The target was the UPF0223 protein UAS_00850 from Enterococcus: MQEYQYPLDLDWSTSEMVVVMKMWEVLEAANEEGVQVADFLQAYQKFKEVVPAIGEERRLGREFEKSSGYSLYHTVKAVKEQGTGRFKMGGETKKGRKK

The starting nanobody, numbered sequentially along its chain, was: QVQLVESGGGLVQAGGSLRLSCAVSGRTFDIMVMGWFRQAPGKEREFVAGIFVDLRTTYVADSAKGRFTISRDNAKNSVYLQMDSLKPEDTALYYCAALRKDPSASPVKPENYDYWGQGTQVTVSS

Modelled complex:
Amino acid sequence: MQEYQYPLDLDWSTSEMVVVMKMWEVLEAANEEGVQVADFLQAYQKFKEVVPAIGEERRLGREFEKSSGYSLYHTVKAVKEQGTGRFKMGGETKKGRKK
Amino acid sequence: QVQLVESGGGLVQAGGSLRLSCAVSGRTFDIMVMGWFRQAPGKEREFVAGIFVDLRTTYVADSAKGRFTISRDNAKNSVYLQMDSLKPEDTALYYCAALRKDPSASPVKPENYDYWGQGTQVTVSS
Repeated sequence: MQEYQYPLDLDWSTSEMVVVMKMWEVLEAANEEGVQVADFLQAYQKFKEVVPAIGEERRLGREFEKSSGYSLYHTVKAVKEQGTGRFKMGGETKKGRKK
Repeated sequence: QVQLVESGGGLVQAGGSLRLSCAVSGRTFDIMVMGWFRQAPGKEREFVAGIFVDLRTTYVADSAKGRFTISRDNAKNSVYLQMDSLKPEDTALYYCAALRKDPSASPVKPENYDYWGQGTQVTVSS
């Protein structure tokens, strides 16, 4: 498992940080073992309550992608397009995936 | 009552590495976050890194991103701070701290932490 730091804002409360950390966890799951679409979208909705401004969402997403390789934007888009069930980005087992 | 004992501090040249340890004992059932803080002379105590004990989630202050890693070993009841690529501005007294469950508390503010160690000195020479 590759260790990297989750993007967080120092002004957040513990509950806000937990919400945002859950977003990063489901984003990882969507790109690794898979995740239920409903669970992903629930985490994303709560994440948007903490980070309502799209500019800040994009900045945090780019920061996470720089360290993890996982795109918040592309993953959210793909999960929404699928709509239900269990989602895994790419649909194939990736070789050489960092962990 | 929770007791925290830091170790692993010392003198190191810039670019070097140190690993700090925090031995945790006592009644830990209501601890939400374990954190590392530091205080340089003349400055306020500042957040360095934290780990949510019920999650595998860690986070690091901007000044330490890419250089410091917090980790936890449940079997040894210990929390670690791996510090790489050390700089002279990292020189400080480093504290381990524990925050009890409080959803409204900011985990980066030292005034919210209930338990503190005595600190271990880290000195980085240029």

Every structure and every change in binding described here was predicted by computation, not measured.

## Design 1: L99I

The substitution L99I, in the binder's CDR3, came out behind the starting design in the prediction. Isoleucine kept the site hydrophobic while moving the branch closer to the backbone. Neither version could be placed reliably on the target, so no contact explained the difference.

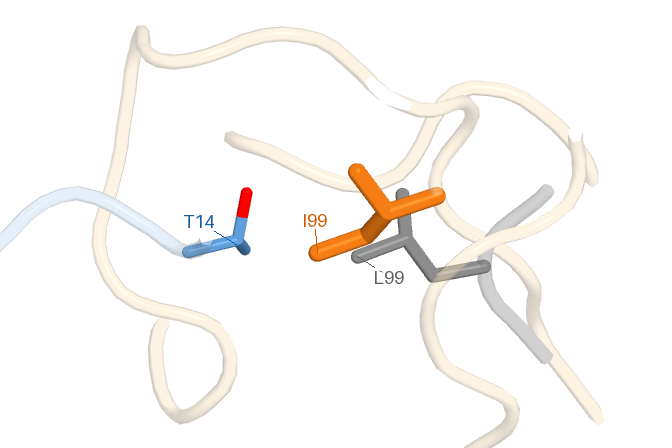
L99I near target T14, with the old side chain in gray, the new one in orange and the target in blue. Dashes in these pictures mark polar contacts in a single prediction; the text goes by what most predictions agree on, which may be fewer bonds.

## Design 2: S104N

Further along CDR3, S104N came out about level with the start. One small polar side chain replaced another, and the binder's position remained uncertain. Serine stayed.

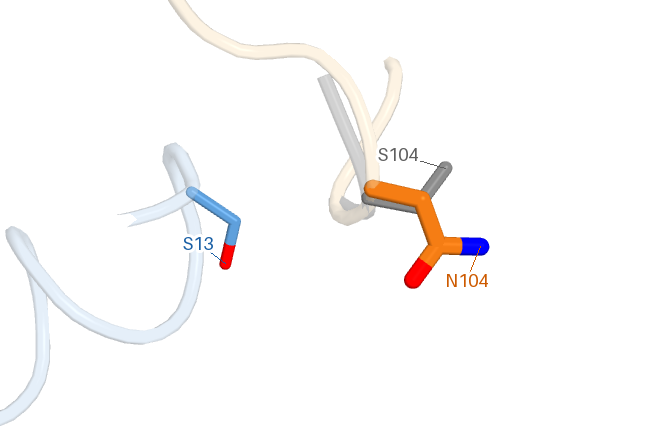
S104N, shown with target S13.

## Design 3: Y59H

In CDR2, Y59H came out behind in the prediction. Histidine offered a smaller, more polar ring, but without a dependable complex for either version, the cause remained open. The starting sequence was still the working design.

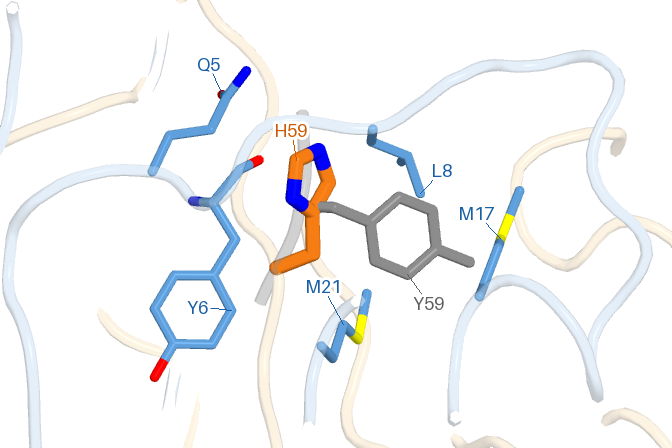
Y59H among target Q5, Y6, L8, M17 and M21.

## Design 4: S106I

Back in CDR3, S106I came out far ahead in the prediction. The binder now took up a well-defined position, with I106 lying against target W12 and S13. Isoleucine probably gave the tryptophan a nonpolar surface to rest on that serine could not supply. This became the working design.

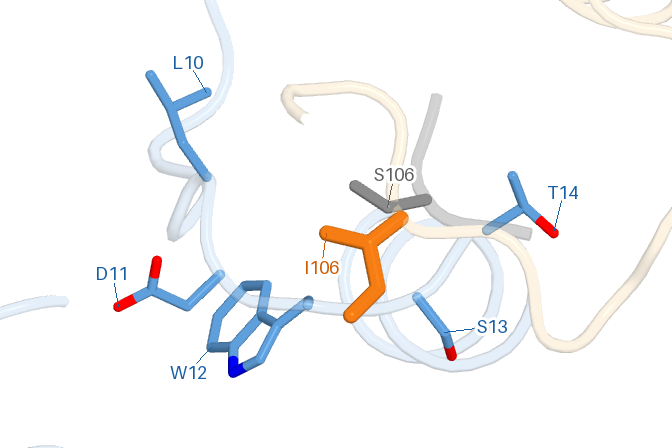
S106I beside the target stretch from L10 to T14.

## Design 5: F52L

The prediction put F52L, in CDR2, behind the working design. Phenylalanine had reached across T14, M17 and M21 on successive turns of a target helix, whereas leucine touched only M17. Being hydrophobic was apparently not enough here: the breadth of the ring seemed to matter too.

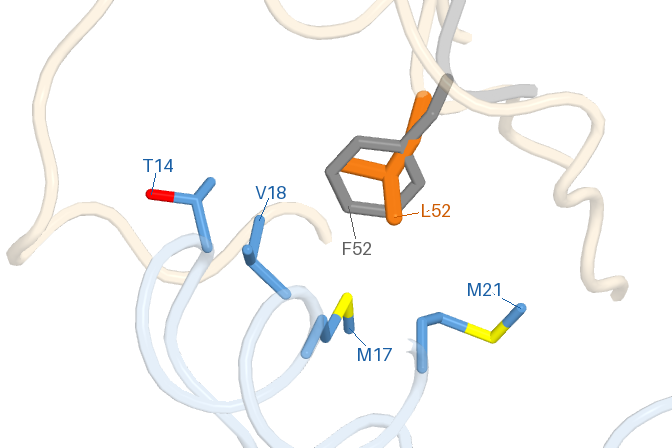
F52L with target T14, M17, V18 and M21.

## Design 6: P103L

With P103L in CDR3, the design came out behind. The proline's backbone had hydrogen-bonded to target S13, T14 and S15. Leucine kept only the bonds to S15, against which it also packed, and binder I106 lost touch with target W12. The larger side chain may have nudged the loop out of its seat.

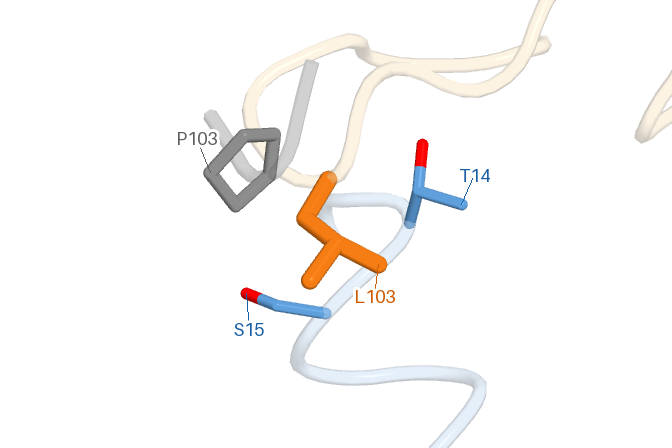
P103L beside target T14 and S15.

## Design 7: D102Y

Next door, D102Y came out far behind in the prediction. Aspartate had hydrogen-bonded to target T14 through its backbone; with tyrosine, the binder had no reliable placement. Since the bond had belonged to the main chain, the bulky ring or the lost charge may have acted by reshaping CDR3.

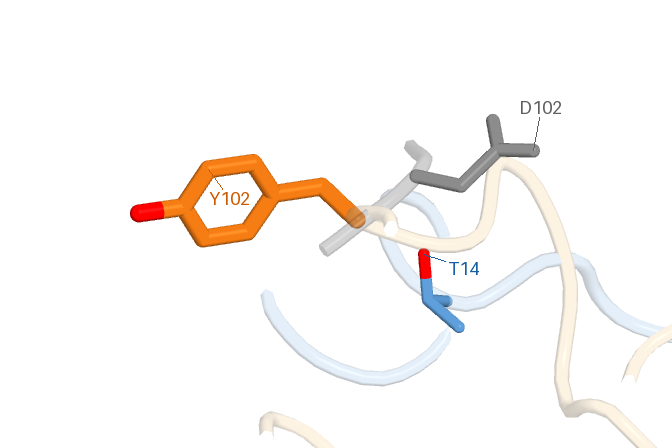
D102Y laid onto the earlier design's pose, near target T14.

## Design 8: A105W

A105W, also in CDR3, fell far behind the working design. The alanine's backbone had hydrogen-bonded directly to that of target T14, and tryptophan left the complex poorly defined. Such a bond draws two chains close together, which likely left little room for so large a side chain.

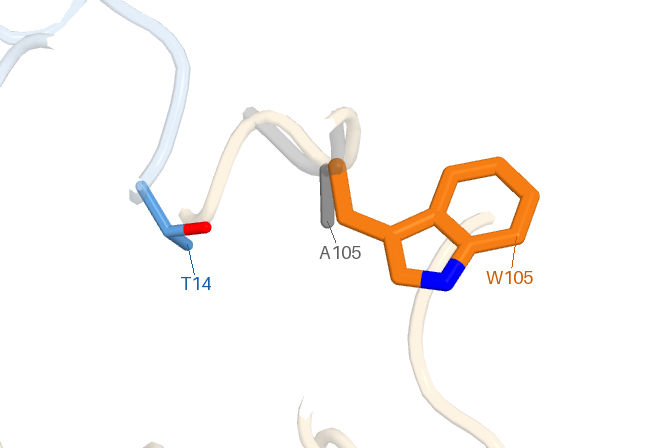
A105W, shown with target T14.

## Design 9: Y59D

The CDR2 substitution Y59D came out far behind in the prediction. Tyrosine had rested on target L8, L10 and M17, but with aspartate no convincing binding arrangement emerged. A short, charged side chain was presumably a poor partner for that hydrophobic patch, covering less of it and being costly to strip of water.

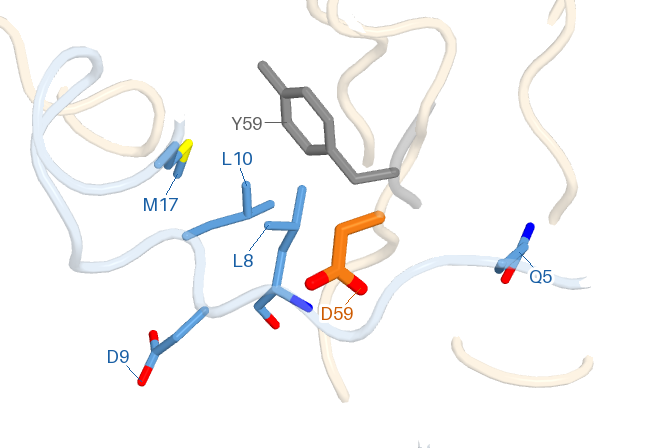
Y59D among target Q5, L8, D9, L10 and M17.

## Design 10: Y59K

Y59K, bringing the opposite charge, also came out far behind. The tyrosine's packing against target L8, L10 and M17 again gave way to an uncertain complex. With both charges faring badly, the likelier problem was putting any charge in place of a ring on a nonpolar surface.

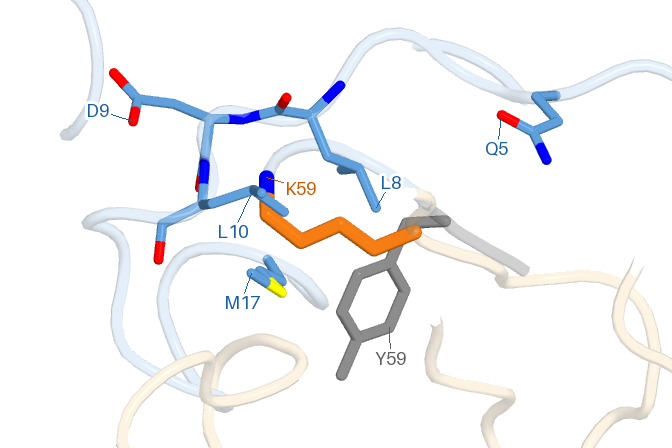
Y59K laid onto the earlier design's pose, with target Q5, L8, D9, L10 and M17.

## Design 11: Y59F

At the same position, Y59F came out ahead in the prediction. Phenylalanine stayed against target L8 and L10, though not M17 in this model, and binder R56 gained contact with target E3. Keeping the ring while shedding its hydroxyl plausibly suited the leucines, a reading consistent with the setbacks for histidine, aspartate and lysine. Y59F joined S106I in the working design.

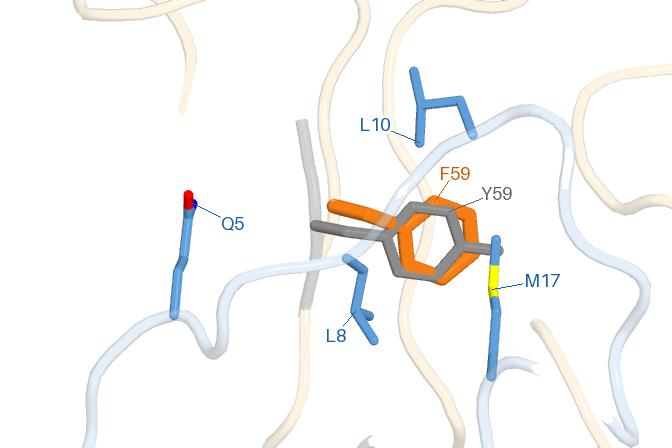
Y59F with target Q5, L8, L10 and M17.

## Design 12: A105Q

In CDR3, A105Q came out behind the new working design. Glutamine preserved the backbone hydrogen bond with target T14, although binder R56 lost its contact with target E3. The local contacts did not explain the drop, but taken with the tryptophan result, it suggested a preference for a small residue.

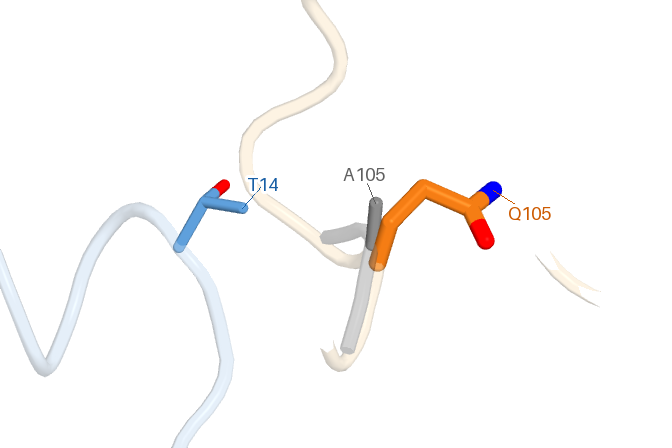
A105Q beside target T14.

## Design 13: P103L

P103L, now in the presence of F59, again came out behind in the prediction. Leucine leaned on target S15 and this time kept the backbone hydrogen bonds to T14 as well as S15. The bond to S13 was missing in both leucine designs, hinting that the bulkier residue disturbed the fit where the target helix began.

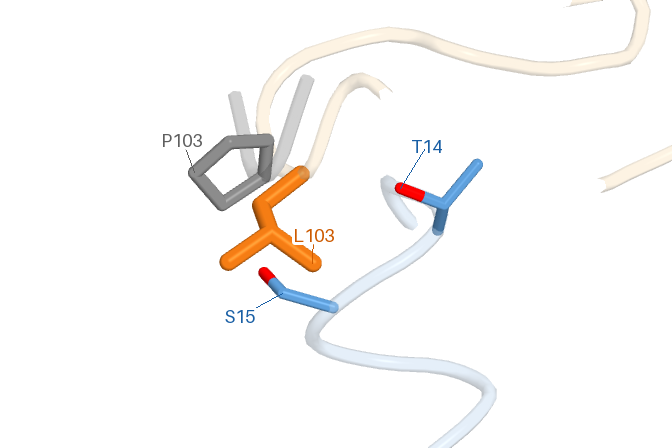
P103L, shown with target T14 and S15.

## Design 14: M32N

The prediction placed M32N, in CDR1, behind the working design. Methionine had lain against target T14, which asparagine only grazed, and binder L55 lost contact with target M21. The shorter, polar side chain probably lacked the reach and nonpolar surface to fill this space.

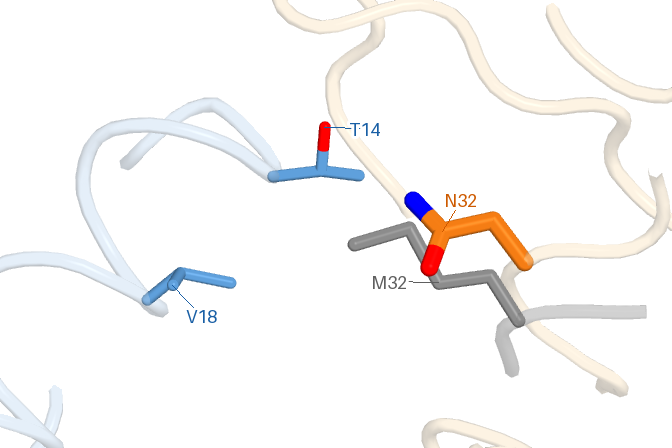
M32N with target T14 and V18.

## Design 15: I106T

With I106T in CDR3, the design came out behind. Isoleucine had covered target W12 and S13, whereas threonine met D11 instead, and the contact between binder R56 and target E3 disappeared. Threonine branches like isoleucine but is smaller and more polar, so this result, like the earlier one with serine, pointed to a need for hydrophobic bulk.

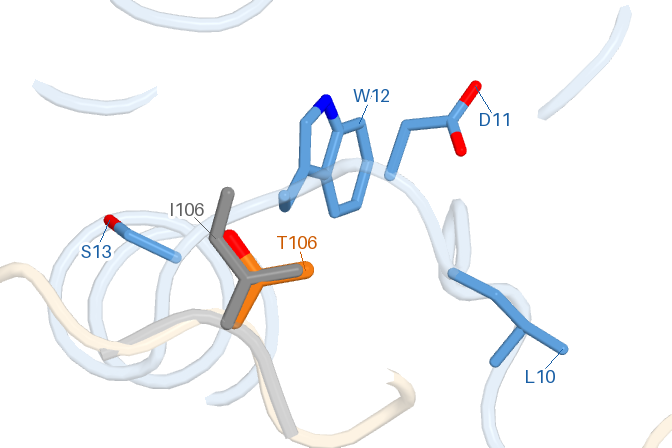
I106T beside target L10, D11, W12 and S13.

## Design 16: P103G

P103G came out roughly even with the working design in the prediction. Glycine retained the backbone hydrogen bonds to target S13, T14 and S15. The proline ring therefore seemed dispensable, and leucine's trouble looked more like added bulk than lost rigidity. With nothing gained, proline stayed in CDR3.

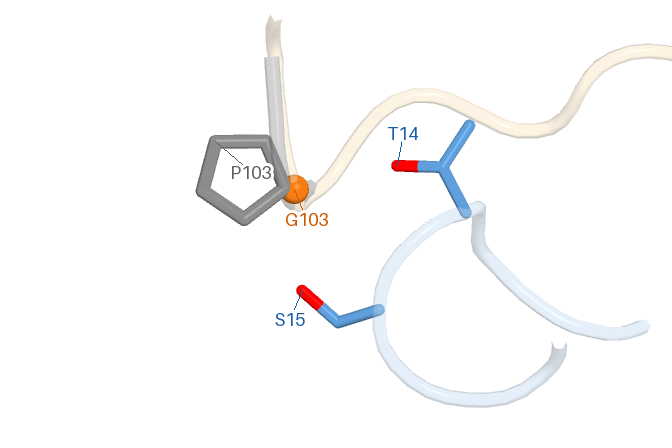
P103G near target T14 and S15.

## Design 17: R56G

In CDR2, R56G came out ahead in the prediction. Arginine had touched M1 and E3 at the target's N-terminus, while glycine made no consistent contact, so the contacts did not account for the gain. Glycine may have eased a turn in the loop, or removed the cost of holding a long side chain still. R56G was carried into the working design.

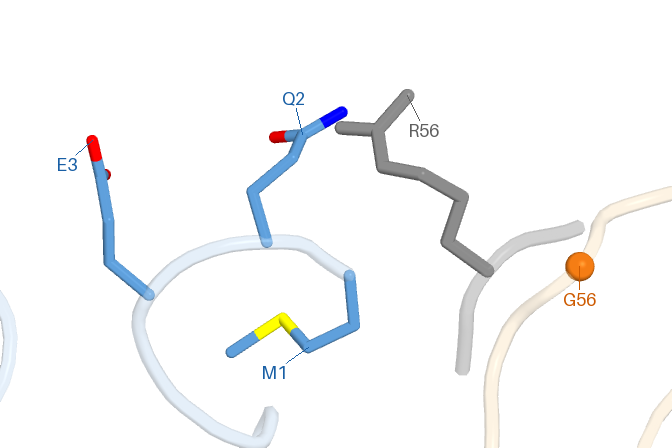
R56G with target M1, Q2 and E3.

## Design 18: V108M

The CDR3 substitution V108M came out about level in the prediction. Valine and methionine both sat against target L10, suggesting that either hydrophobic side chain could serve and that extra length added little. Valine was retained.

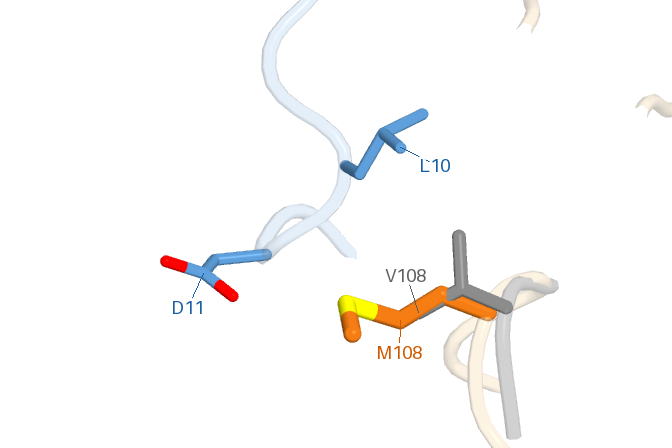
V108M beside target L10 and D11.

## Design 19: P107E

One residue earlier, P107E came out far behind the working design. Proline had nestled against target S13, T14 and M17; with glutamate, the binder could no longer be positioned with confidence. A charge in that snug site, the loss of proline's restraint on the loop, or both could have been responsible.

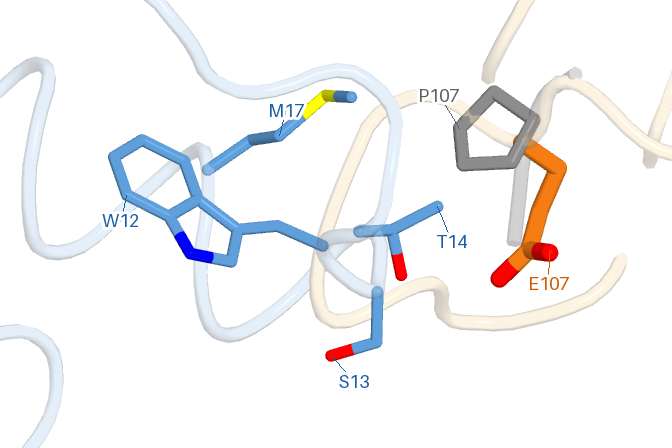
P107E laid onto the earlier design's pose, with target W12, S13, T14 and M17.

## The resulting nanobody

The best design overall carried R56G, Y59F and S106I, and came out far ahead of the start in the prediction, with a confidently modelled interface.

Its sequence was: QVQLVESGGGLVQAGGSLRLSCAVSGRTFDIMVMGWFRQAPGKEREFVAGIFVDLGTTFVADSAKGRFTISRDNAKNSVYLQMDSLKPEDTALYYCAALRKDPSAIPVKPENYDYWGQGTQVTVSS

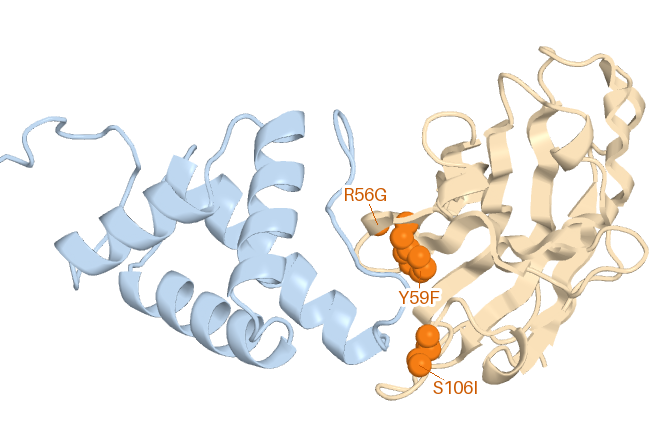
The whole final complex, with the target in pale blue, the binder in pale orange and the substitutions R56G, Y59F and S106I as orange spheres.

So what did the predictions favor against this target? First came a CDR3 fitted closely to the place where a target loop entered a helix. The backbones of binder D102, P103 and A105 supplied hydrogen bonds along target S13 to S15, and compact residues did best there: aspartate at 102, proline or glycine at 103, and alanine at 105. Beside them, the predictions favored hydrophobic isoleucine at 106 against target W12 and proline at 107, and accepted either valine or methionine at 108 against target L10.

Second came nonpolar cover for the target's helix face and nearby leucines. In the final model, the ring of binder F52 spanned target T14, M17, V18 and M21, that of F59 met L10 and M17, and the long side chain of M32 reached T14. Binder F47 touched target L10, L55 and T57 lay against M21, and T58 hydrogen-bonded to Q5, though none of those positions was varied. At 56, glycine was preferred to arginine despite making no steady contact.

For predicted binding, the things to avoid were charge at 59 or 107, bulky side chains at 102, 103 or 105, smaller polar residues at 32 or 106, and loss of the aromatic ring at 52.